Side-chain replacements in a minibinder against a Xenopus GIY-YIG protein

The target is a GIY-YIG domain-containing protein from Xenopus laevis.

Target sequence: MVGEFASPPLISYKKGTTIGSKVSRSLVQKGDTQSNTFLGARNTGMYQCLNCIQCKYVIKGKTFVHPSTGETIQIRGYHICLSQYVVYAIVCPCGKIYVGETVQKVKSRISQHKSSIKSGNLALPLSRHFKEFGHTVDQLRFMVLETVPPLKRGGDRELRLKQREVWWINKLNSLHPHGLNRDYDLYLFL

Starting binder sequence: DEDDYDEEELEFMIALLEYYINMYKAMEDSLSPSERALYRRMKRRLREVKRMLRRKRARKRRQQ

The predicted pose of the binder on its target:
């Protein structure tokens, strides 16, 4: 009997999250004032690994721009197609978002999603949406939102990963009907 | 413990638990024994998370 909500609870909207919305695209920079690529510890965002078939579907850059609201979210950390223990977003051509998590390399998880879409597995919300709206796998785009680090004291890294997935589902408003996520498990927080 | 979560995440957890607690409260007469146990667990967890948030805020104040 544990249900989702009848209407999405507004995220505990305190003050707005308007910080950082002024810059929405990566700059094409000259070399003199550029943040050097060798500032890798400060070079944040999602980038291609340049050695896999999923690279061309990567949403590259320092920020995630919400396709429906225009909100710009700064991505912390450095992520590539090979990143593991990640929360990621899939953006469809219509602008709806699916948030997922994986302990695998994200490129591998994306391949699984594409396979499910090609096979027409209607039990999966992402696959059903792509079929019903006529989207093809070549139109899929994805971005890693967060990598969950190993826990300092040990503990359940996968539980933490699933909790972070739910946080992002809420942050991005990706539950049906606004996005492509069906539900989440309250028990993760108990 | 509170070191595992930042303040924003704790606030999210509070909002989430309060949402489900209120939903269960509205159905209180209809809850099965397992649902009543979950309801009690959610209320206990809410108190724990609120304590975490208070401790985290108090620590932040001392660092000012």
């Amino acid at each position: 009997m544990v249900g989702e909500f009848a209407s999405p609870p507004l995220i505990s909207y305190k003050k707005g999250t308007t910080i950082g919305s002024k810059v929405s695209r990566s700059l094409v920079q000259k070399g003199d004032t550029q943040s050097n690529t060798f500032l890798g510890a400060r070079n944040t965002g999602m980038y291609q690994c340049l050695n896999c078939i999923q690279c061309k579907y990567v949403i590259k850059g320092k920020t995630f721009v919400h396709p429906s609201t225009g909100e710009t979210i700064q991505i912390r950390g450095y992520h590539i197609c090979l990143s593991q223990y990640v929360v990621y977003a899939i953006v469809c051509p219509c602008g709806k978002i699916y948030v997922g998590e994986t302990v695998q390399k994200v490129k591998s998880r994306i391949s699984q999603h594409k396979s499910s879409i090609k096979s027409g597995n209607l039990a999966l919300p992402l696959s059903r949406h792509f079929k019903e709206f006529g989207h093809t796998v070549d139109q899929l785009r994805f971005m890693v939102l967060e990598t969950v680090p190993p826990l300092k004291r040990g503990g359940d890294r996968e539980l933490r990963l699933k909790q972070r997935e739910v946080w992002w589902i809420n942050k991005l408003n990706s539950l049906h009907p606004h996005g492509l996520n069906r539900d989440y498990d309250l028990y993760l927080f108990l | 413990d509170e070191d595992d979560y930042d303040e924003e995440e704790l606030e999210f957890m509070i909002a989430l638990l309060e949402y489900y607690i209120n939903m269960y409260k509205a159905m209180e007469d209809s809850l099965s024994p397992s649902e009543r146990a979950l309801y009690r667990r959610m209320k206990r967890r809410l108190r724990e998370v609120k304590r975490m948030l208070r401790r985290k805020r108090a620590r932040k104040r001392r660092q000012q």

All structures and binding effects described here are computed predictions, not experimental findings.

1. In E8R+E35S+L38K, binder Glu8 (helix 1) initially rests against target Trp167, and Leu38 (helix 2) against target Tyr187, while Glu35 has no steady partner. Predicted association is disfavored relative to the current lead, the starting design. The binder shifts, Arg8 and Ser35 make no lasting contact, and Lys38 meets target Leu190. Losing both aromatic partners may explain the decline.

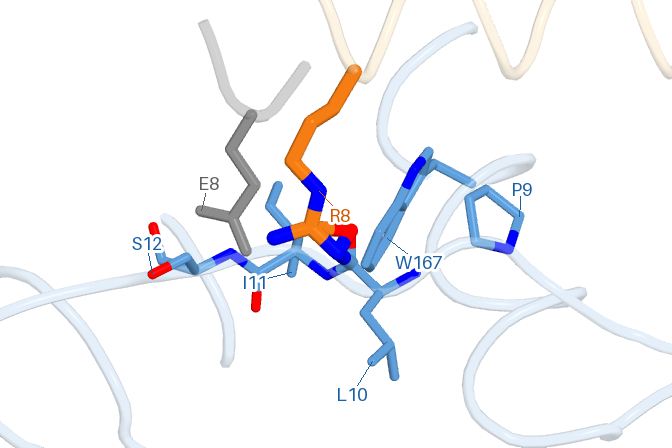
E8R near target Ile11 and Trp167, with the old side chain gray, the new one orange and target residues blue. Each close-up shows one of several predicted models, with close polar atoms joined by dashes; only those that persist from model to model count as bonds in the text.

2. E9Y replaces a helix 1 glutamate that forms salt bridges with target Arg160 and Arg164. By the model's reckoning, this variant is a much weaker binder than the current lead. Tyr9 lies against target Gln163, Arg164 and Trp167, and in the shifted pose binder Leu16 leaves target Leu186. A neutral ring apparently cannot compensate for the lost charge pairing.

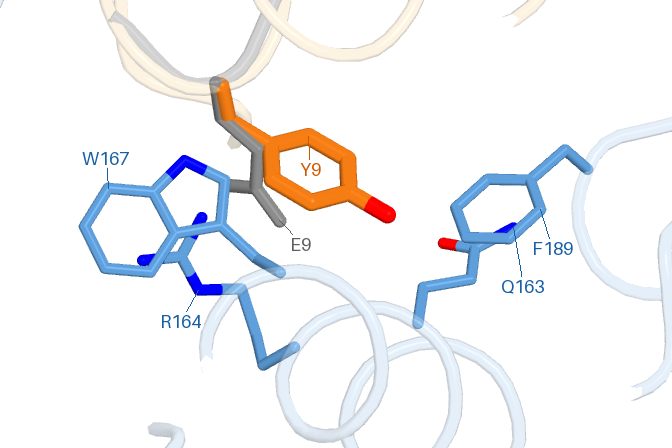
E9Y with target Gln163, Arg164 and Trp167, the old binder overlaid on the new pose.

3. Y5H+F12H+R41L alters three binder segments. Tyr5, in the N-terminal loop, contacts target Arg160 and hydrogen-bonds to Gln163; Phe12 (helix 1) sits among target Val166, Trp167, Asn170 and Phe189; Arg41 (helix 2) covers target Tyr187 and Leu190. The predicted effect on binding is strongly unfavorable. No reliable pose emerges, so the cause is uncertain, although polar histidine seems ill suited to the largely hydrophobic site of Phe12.

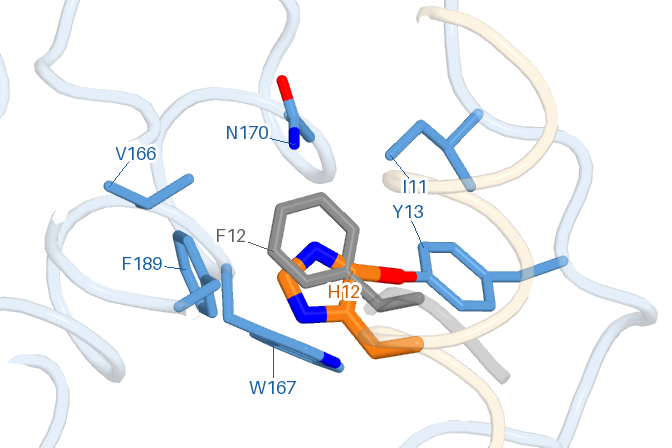
F12H with target Val166, Trp167, Asn170 and Phe189.

4. Of the binder residues replaced in E11L+M13G+E35T, only Met13 (helix 1) has a steady partner, target Phe189. Predicted binding worsens. The pose moves, and none of the new residues holds a contact. Glycine removes the side chain that met Phe189 and tends to destabilize helices, making it a plausible but unproven cause.

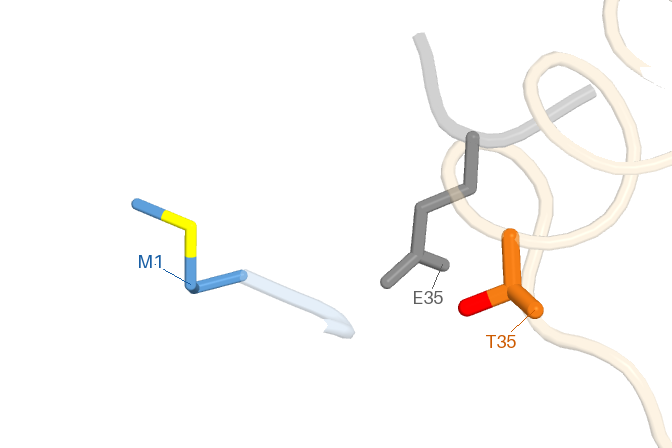
E35T with target Met1.

5. D1E+F12Y+L16M changes the binder's Asp1, paired with target Arg153, its Phe12, and its Leu16 (helix 1), which lies against target Tyr184, Leu186 and Phe189. The model points to a probable large impairment. Met16 keeps all three partners, but Glu1 loses the salt bridge, and Tyr12 retains only target Trp167 and Asn170. The added hydroxyl may fit poorly beside the target's nonpolar Val166 and Phe189.

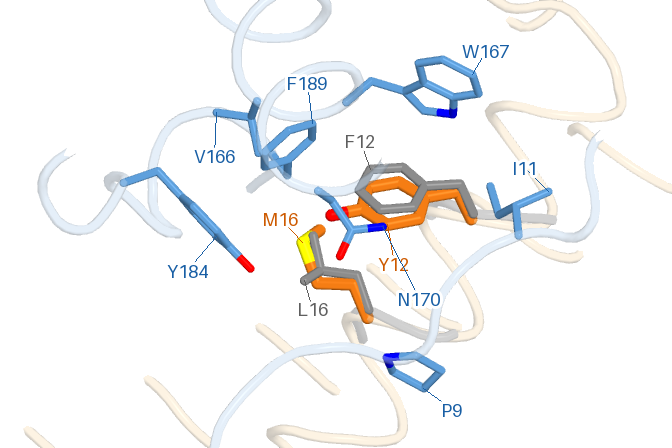
F12Y and L16M with target Val166, Trp167, Tyr184 and Phe189.

6. In L17M+E35V+R45W, binder Leu17 only grazes target Leu186 and Leu190, and Glu35 is unengaged. Binder Arg45 (helix 2) hydrogen-bonds to the target's Phe189 backbone and leans on Leu190. The modelled interaction loses much strength against the current lead. Trp45 makes only glancing contacts and the binder shifts: Met17 and Tyr19 reach target Phe189 and Pro8, but Leu16 and Met42 lose target Leu186 and Leu190. Arg45 may therefore help hold the binder against the target's C-terminus.

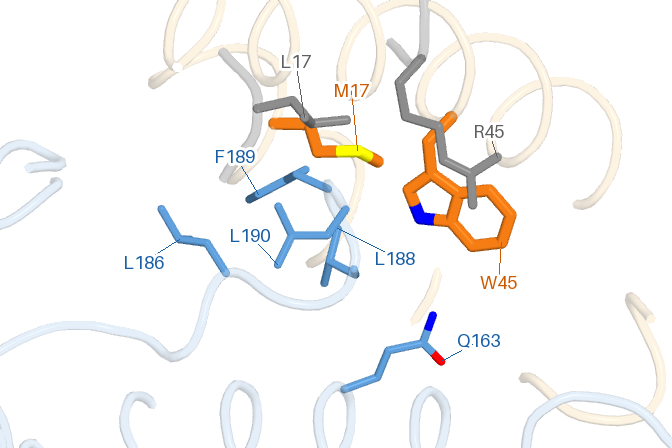
R45W and L17M with target Leu186, Leu188, Phe189 and Leu190.

7. L16I+Y24M+L38M replaces the binder's unengaged Tyr24 and the two leucines contacting target Tyr184, Leu186, Phe189 and Tyr187. Predicted association is strongly disfavored relative to the current lead. In a shifted pose, Ile16 keeps target Phe189 but trades Tyr184 and Leu186 for Ile11. Both methionines, Tyr19 and Tyr20 gain contacts near the target's N-terminus, which seem not to compensate. Isoleucine, branched close to the backbone, may fit leucine's site poorly.

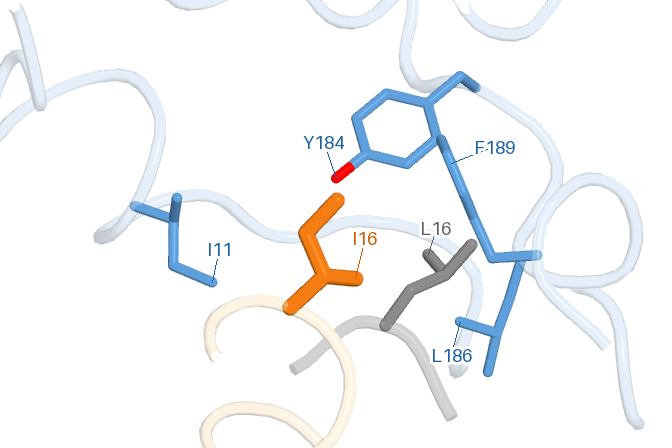
L16I with target Ile11, Tyr184, Leu186 and Phe189.

8. E9D shortens the binder's acidic partner for target Arg160 and Arg164 by one methylene. The model rates this variant a stronger binder, and it becomes the current lead. Asp9 keeps both salt bridges, though it no longer lies along Arg164, and the pose adjusts so that binder Tyr20 hydrogen-bonds to target Tyr184. The shorter acid probably preserves the charge pairing that tyrosine lost while seating the helix better.

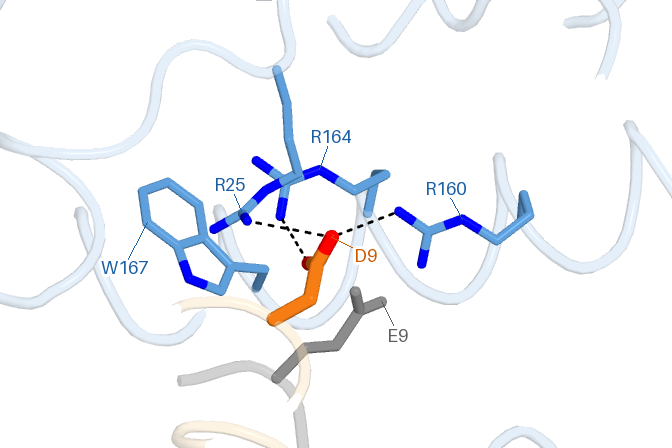
E9D with target Arg160, Arg164 and Trp167.

9. Y19R+L38M+R45L is built on this lead, where binder Tyr19 (helix 1) rests on target Pro8 and Pro9, Leu38 on target Tyr187, and Arg45 on target Phe189 and Leu190. The computed call is strongly unfavorable. The model cannot place the binder with confidence, so no single replacement can be blamed, though leucine's side chain cannot supply the hydrogen bond of Arg45.

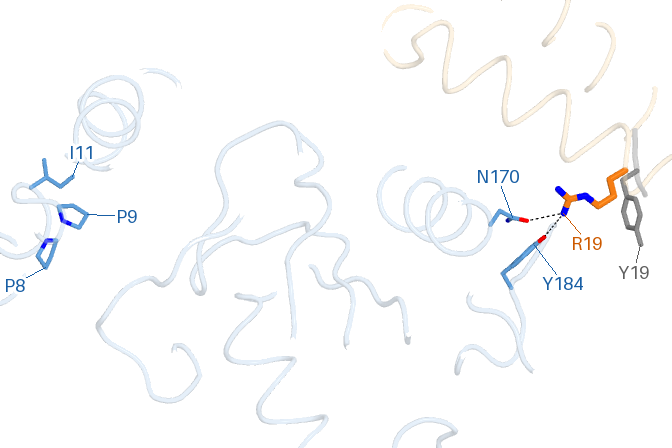
Y19R with target Pro8, Pro9 and Ile11.

10. E11K reverses the charge of a helix 1 residue that merely brushes target Tyr13. Predicted binding holds, and the lead is unchanged. Lys11 has no steady partner, suggesting that this position contributes little.

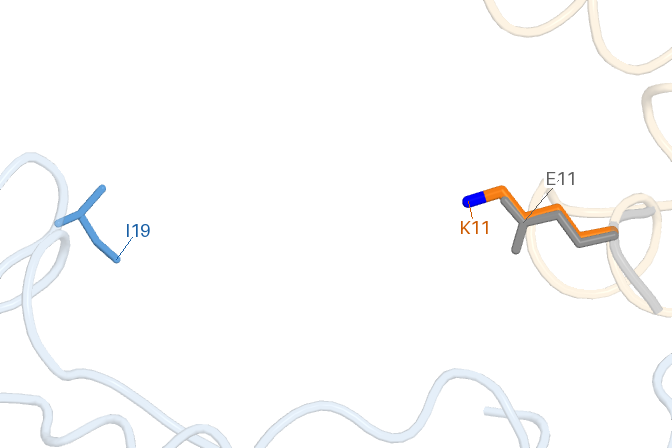
E11K with target Ile19.

11. In the current lead, D1S+D3E+M23Y affects binder Asp3, the loop residue now paired with target Arg153, and the unengaged Asp1 and Met23. The prediction is a probable improvement, and all three replacements join E9D in the lead. Glu3 keeps the salt bridge and also lies along Arg153, while Ser1 and Tyr23 skim target Arg153 and Ser7. As the pose shifts, binder Glu8 gains a salt bridge to target Arg164 and Tyr19 leaves target Pro9. The extra charge pair may explain the gain.

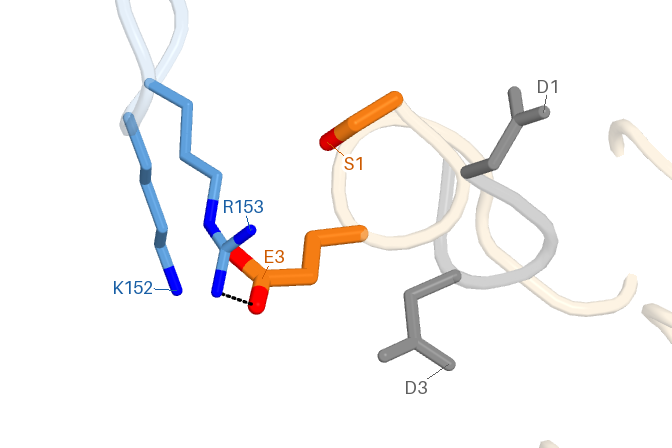
D3E and D1S with target Lys152 and Arg153.

12. Y5F+Y19F+L38I removes two hydroxyls and reshapes a leucine. Binder Tyr5 contacts target Arg160 and hydrogen-bonds to Gln163, Tyr19 grazes target Pro8 and Ile11, and Leu38 touches target Phe5 and Tyr187. The modelled interaction loses strength against the current lead. Phe19 reaches target Pro9, but Phe5 of the binder keeps only target Arg160, and Ile38 only target Tyr187. The lost hydrogen bond is one likely cost.

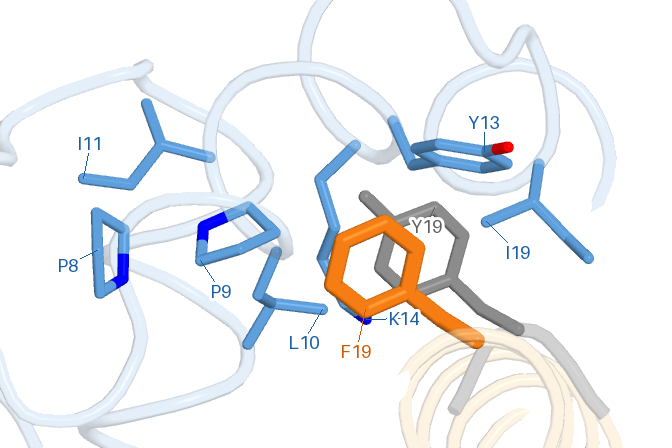
Y19F with target Pro8, Pro9 and Ile11.

13. E8R+L16I+Y24R replaces binder Glu8, which engages target Arg164 and Trp167, along with Leu16 in its hydrophobic site and Tyr24, which skims target Phe5. Predicted association is strongly disfavored relative to the current lead. Arg8 sits near target Arg76 and Arg164, Ile16 retains only target Phe189, and Arg24 just reaches target Glu4. Binder Tyr20 also stops resting on target Tyr184. Charge repulsion and poorer packing probably combine.

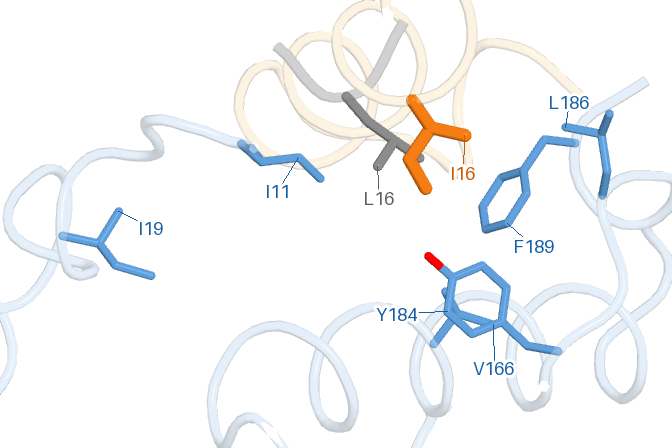
L16I with target Tyr184, Leu186 and Phe189.

14. L16I+L38G+R41E changes binder Leu16 together with Leu38 and Arg41, which between them cover target Phe5, Tyr187 and Leu190. By the model's reckoning, this variant binds far more weakly than the current lead. Gly38 and Glu41 lose their contacts, and Ile16 exchanges target Tyr184 for Leu190. The displaced binder gains other contacts to Leu190 but loses those to target Leu151 and Arg160 from Asp4 and Tyr5, as well as the Tyr20 hydrogen bond. Weakening helix 2's hold may unsettle the whole interface.

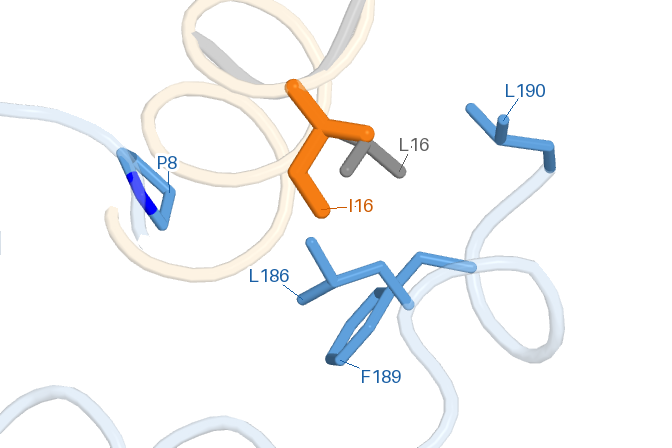
L16I with target Leu186, Phe189 and Leu190, the old binder overlaid on the new pose.

15. Y5H alone replaces the loop tyrosine that lies against target Arg160 and Gln163 and hydrogen-bonds to the latter. The predicted effect is strongly unfavorable. His5 touches and hydrogen-bonds to Arg160 but loses Gln163. Binder Met42 gains target Leu186, while Glu8 loses its bridge to target Arg164. Since phenylalanine also lost Gln163, tyrosine's reach and hydroxyl both appear to matter.

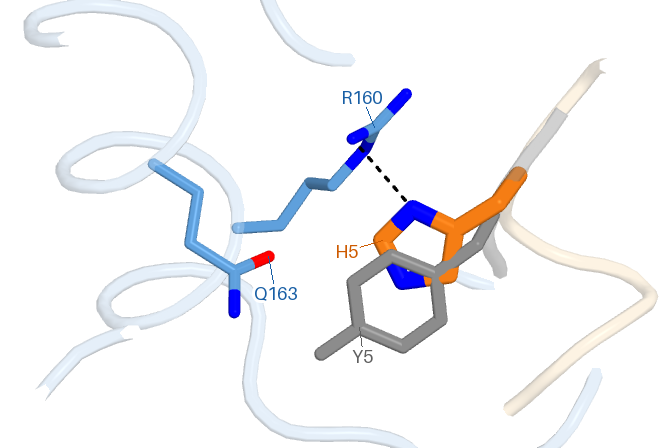
Y5H with target Arg160 and Gln163.

16. E3K+Y20F+L38I involves binder Glu3, paired with target Arg153, and Leu38, on target Phe5 and Tyr187. Binder Tyr20 (helix 1) touches target Pro8, Tyr184 and Leu186, hydrogen-bonding to Tyr184. Predicted binding worsens. In a shifted pose, Lys3 meets Arg153 without a salt bridge, Phe20 contacts target Ile11 and Leu186, Ile38 disengages, and Tyr19 reaches target Ile19. The two lost polar links plausibly contribute.

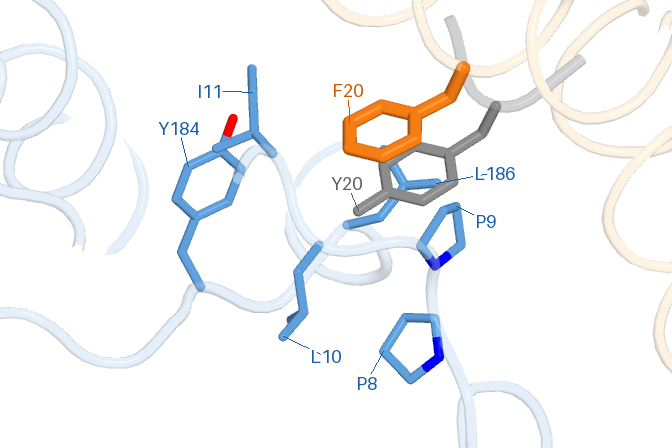
Y20F with target Pro8, Ile11, Tyr184 and Leu186.

17. E3D reverts the binder glutamate that lies along and pairs with target Arg153. The model indicates a probable wash, and the lead keeps Glu3. Despite a shift in pose, Asp3 preserves the salt bridge. Chain length seems unimportant here, so D3E alone is unlikely to explain the gain in variant 11.

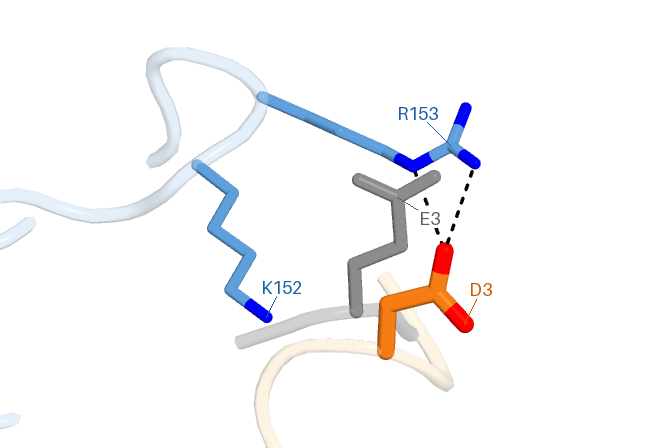
E3D with target Lys152 and Arg153.

18. Y19R alone replaces the binder tyrosine that lightly touches target Pro8 and Ile11. The predicted interaction loses strength against the current lead. Arg19 contacts target Pro9, Leu10 and Ile11 and hydrogen-bonds to the Leu10 backbone, so its own contacts do not explain the result. The binder shifts, however, and although Met42 gains target Leu186, Glu8 loses its bridge to target Arg164, which may outweigh the gains.

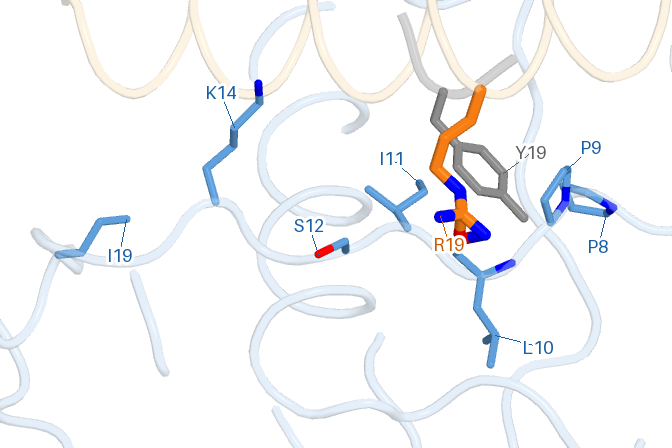
Y19R with target Pro9, Leu10 and Ile11.

The best design is variant 11, carrying D1S+D3E+E9D+M23Y. It is predicted to bind far better than the starting design, with a confidently modelled interface.

Final binder sequence: SEEDYDEEDLEFMIALLEYYINYYKAMEDSLSPSERALYRRMKRRLREVKRMLRRKRARKRRQQ

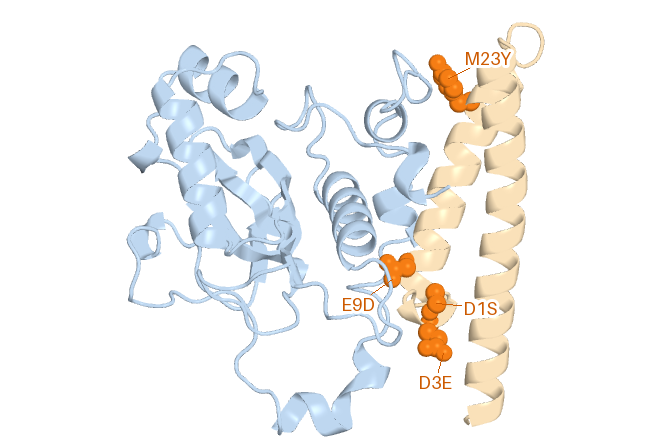
The final complex, with the target pale blue, the binder pale orange and side chains that differ from the start as orange spheres.

The predictions favor a binder that offers acidic side chains to the target's arginines: Glu or Asp at position 3 for Arg153, Glu8 for Arg164, and Asp9, in preference to Glu, for Arg160 and Arg164. Binder Tyr5 completes this region by reaching target Gln163.

They also favor close hydrophobic packing from helix 1, with binder Phe12 against target Val166, Trp167 and Phe189, Met13 against target Phe189, and Leu16 against target Tyr184, Leu186 and Phe189. Binder Tyr20 adds a hydrogen bond to target Tyr184. On helix 2, Leu38, Arg41, Met42 and Arg45 together cover target Tyr187 and Leu190, with Arg45 bonding to the target's Phe189 backbone. Binder position 11 tolerates either charge.

Single replacements argue against tyrosine at binder position 9, histidine at 5 and arginine at 19. Less directly, combined replacements argue against positive charge at 3 or 8, polar rings at 12, isoleucine at 16, glycine at contact positions and loss of the helix 2 arginines. New contacts with the target's N-terminal segment are not favored when they come at the expense of these anchors.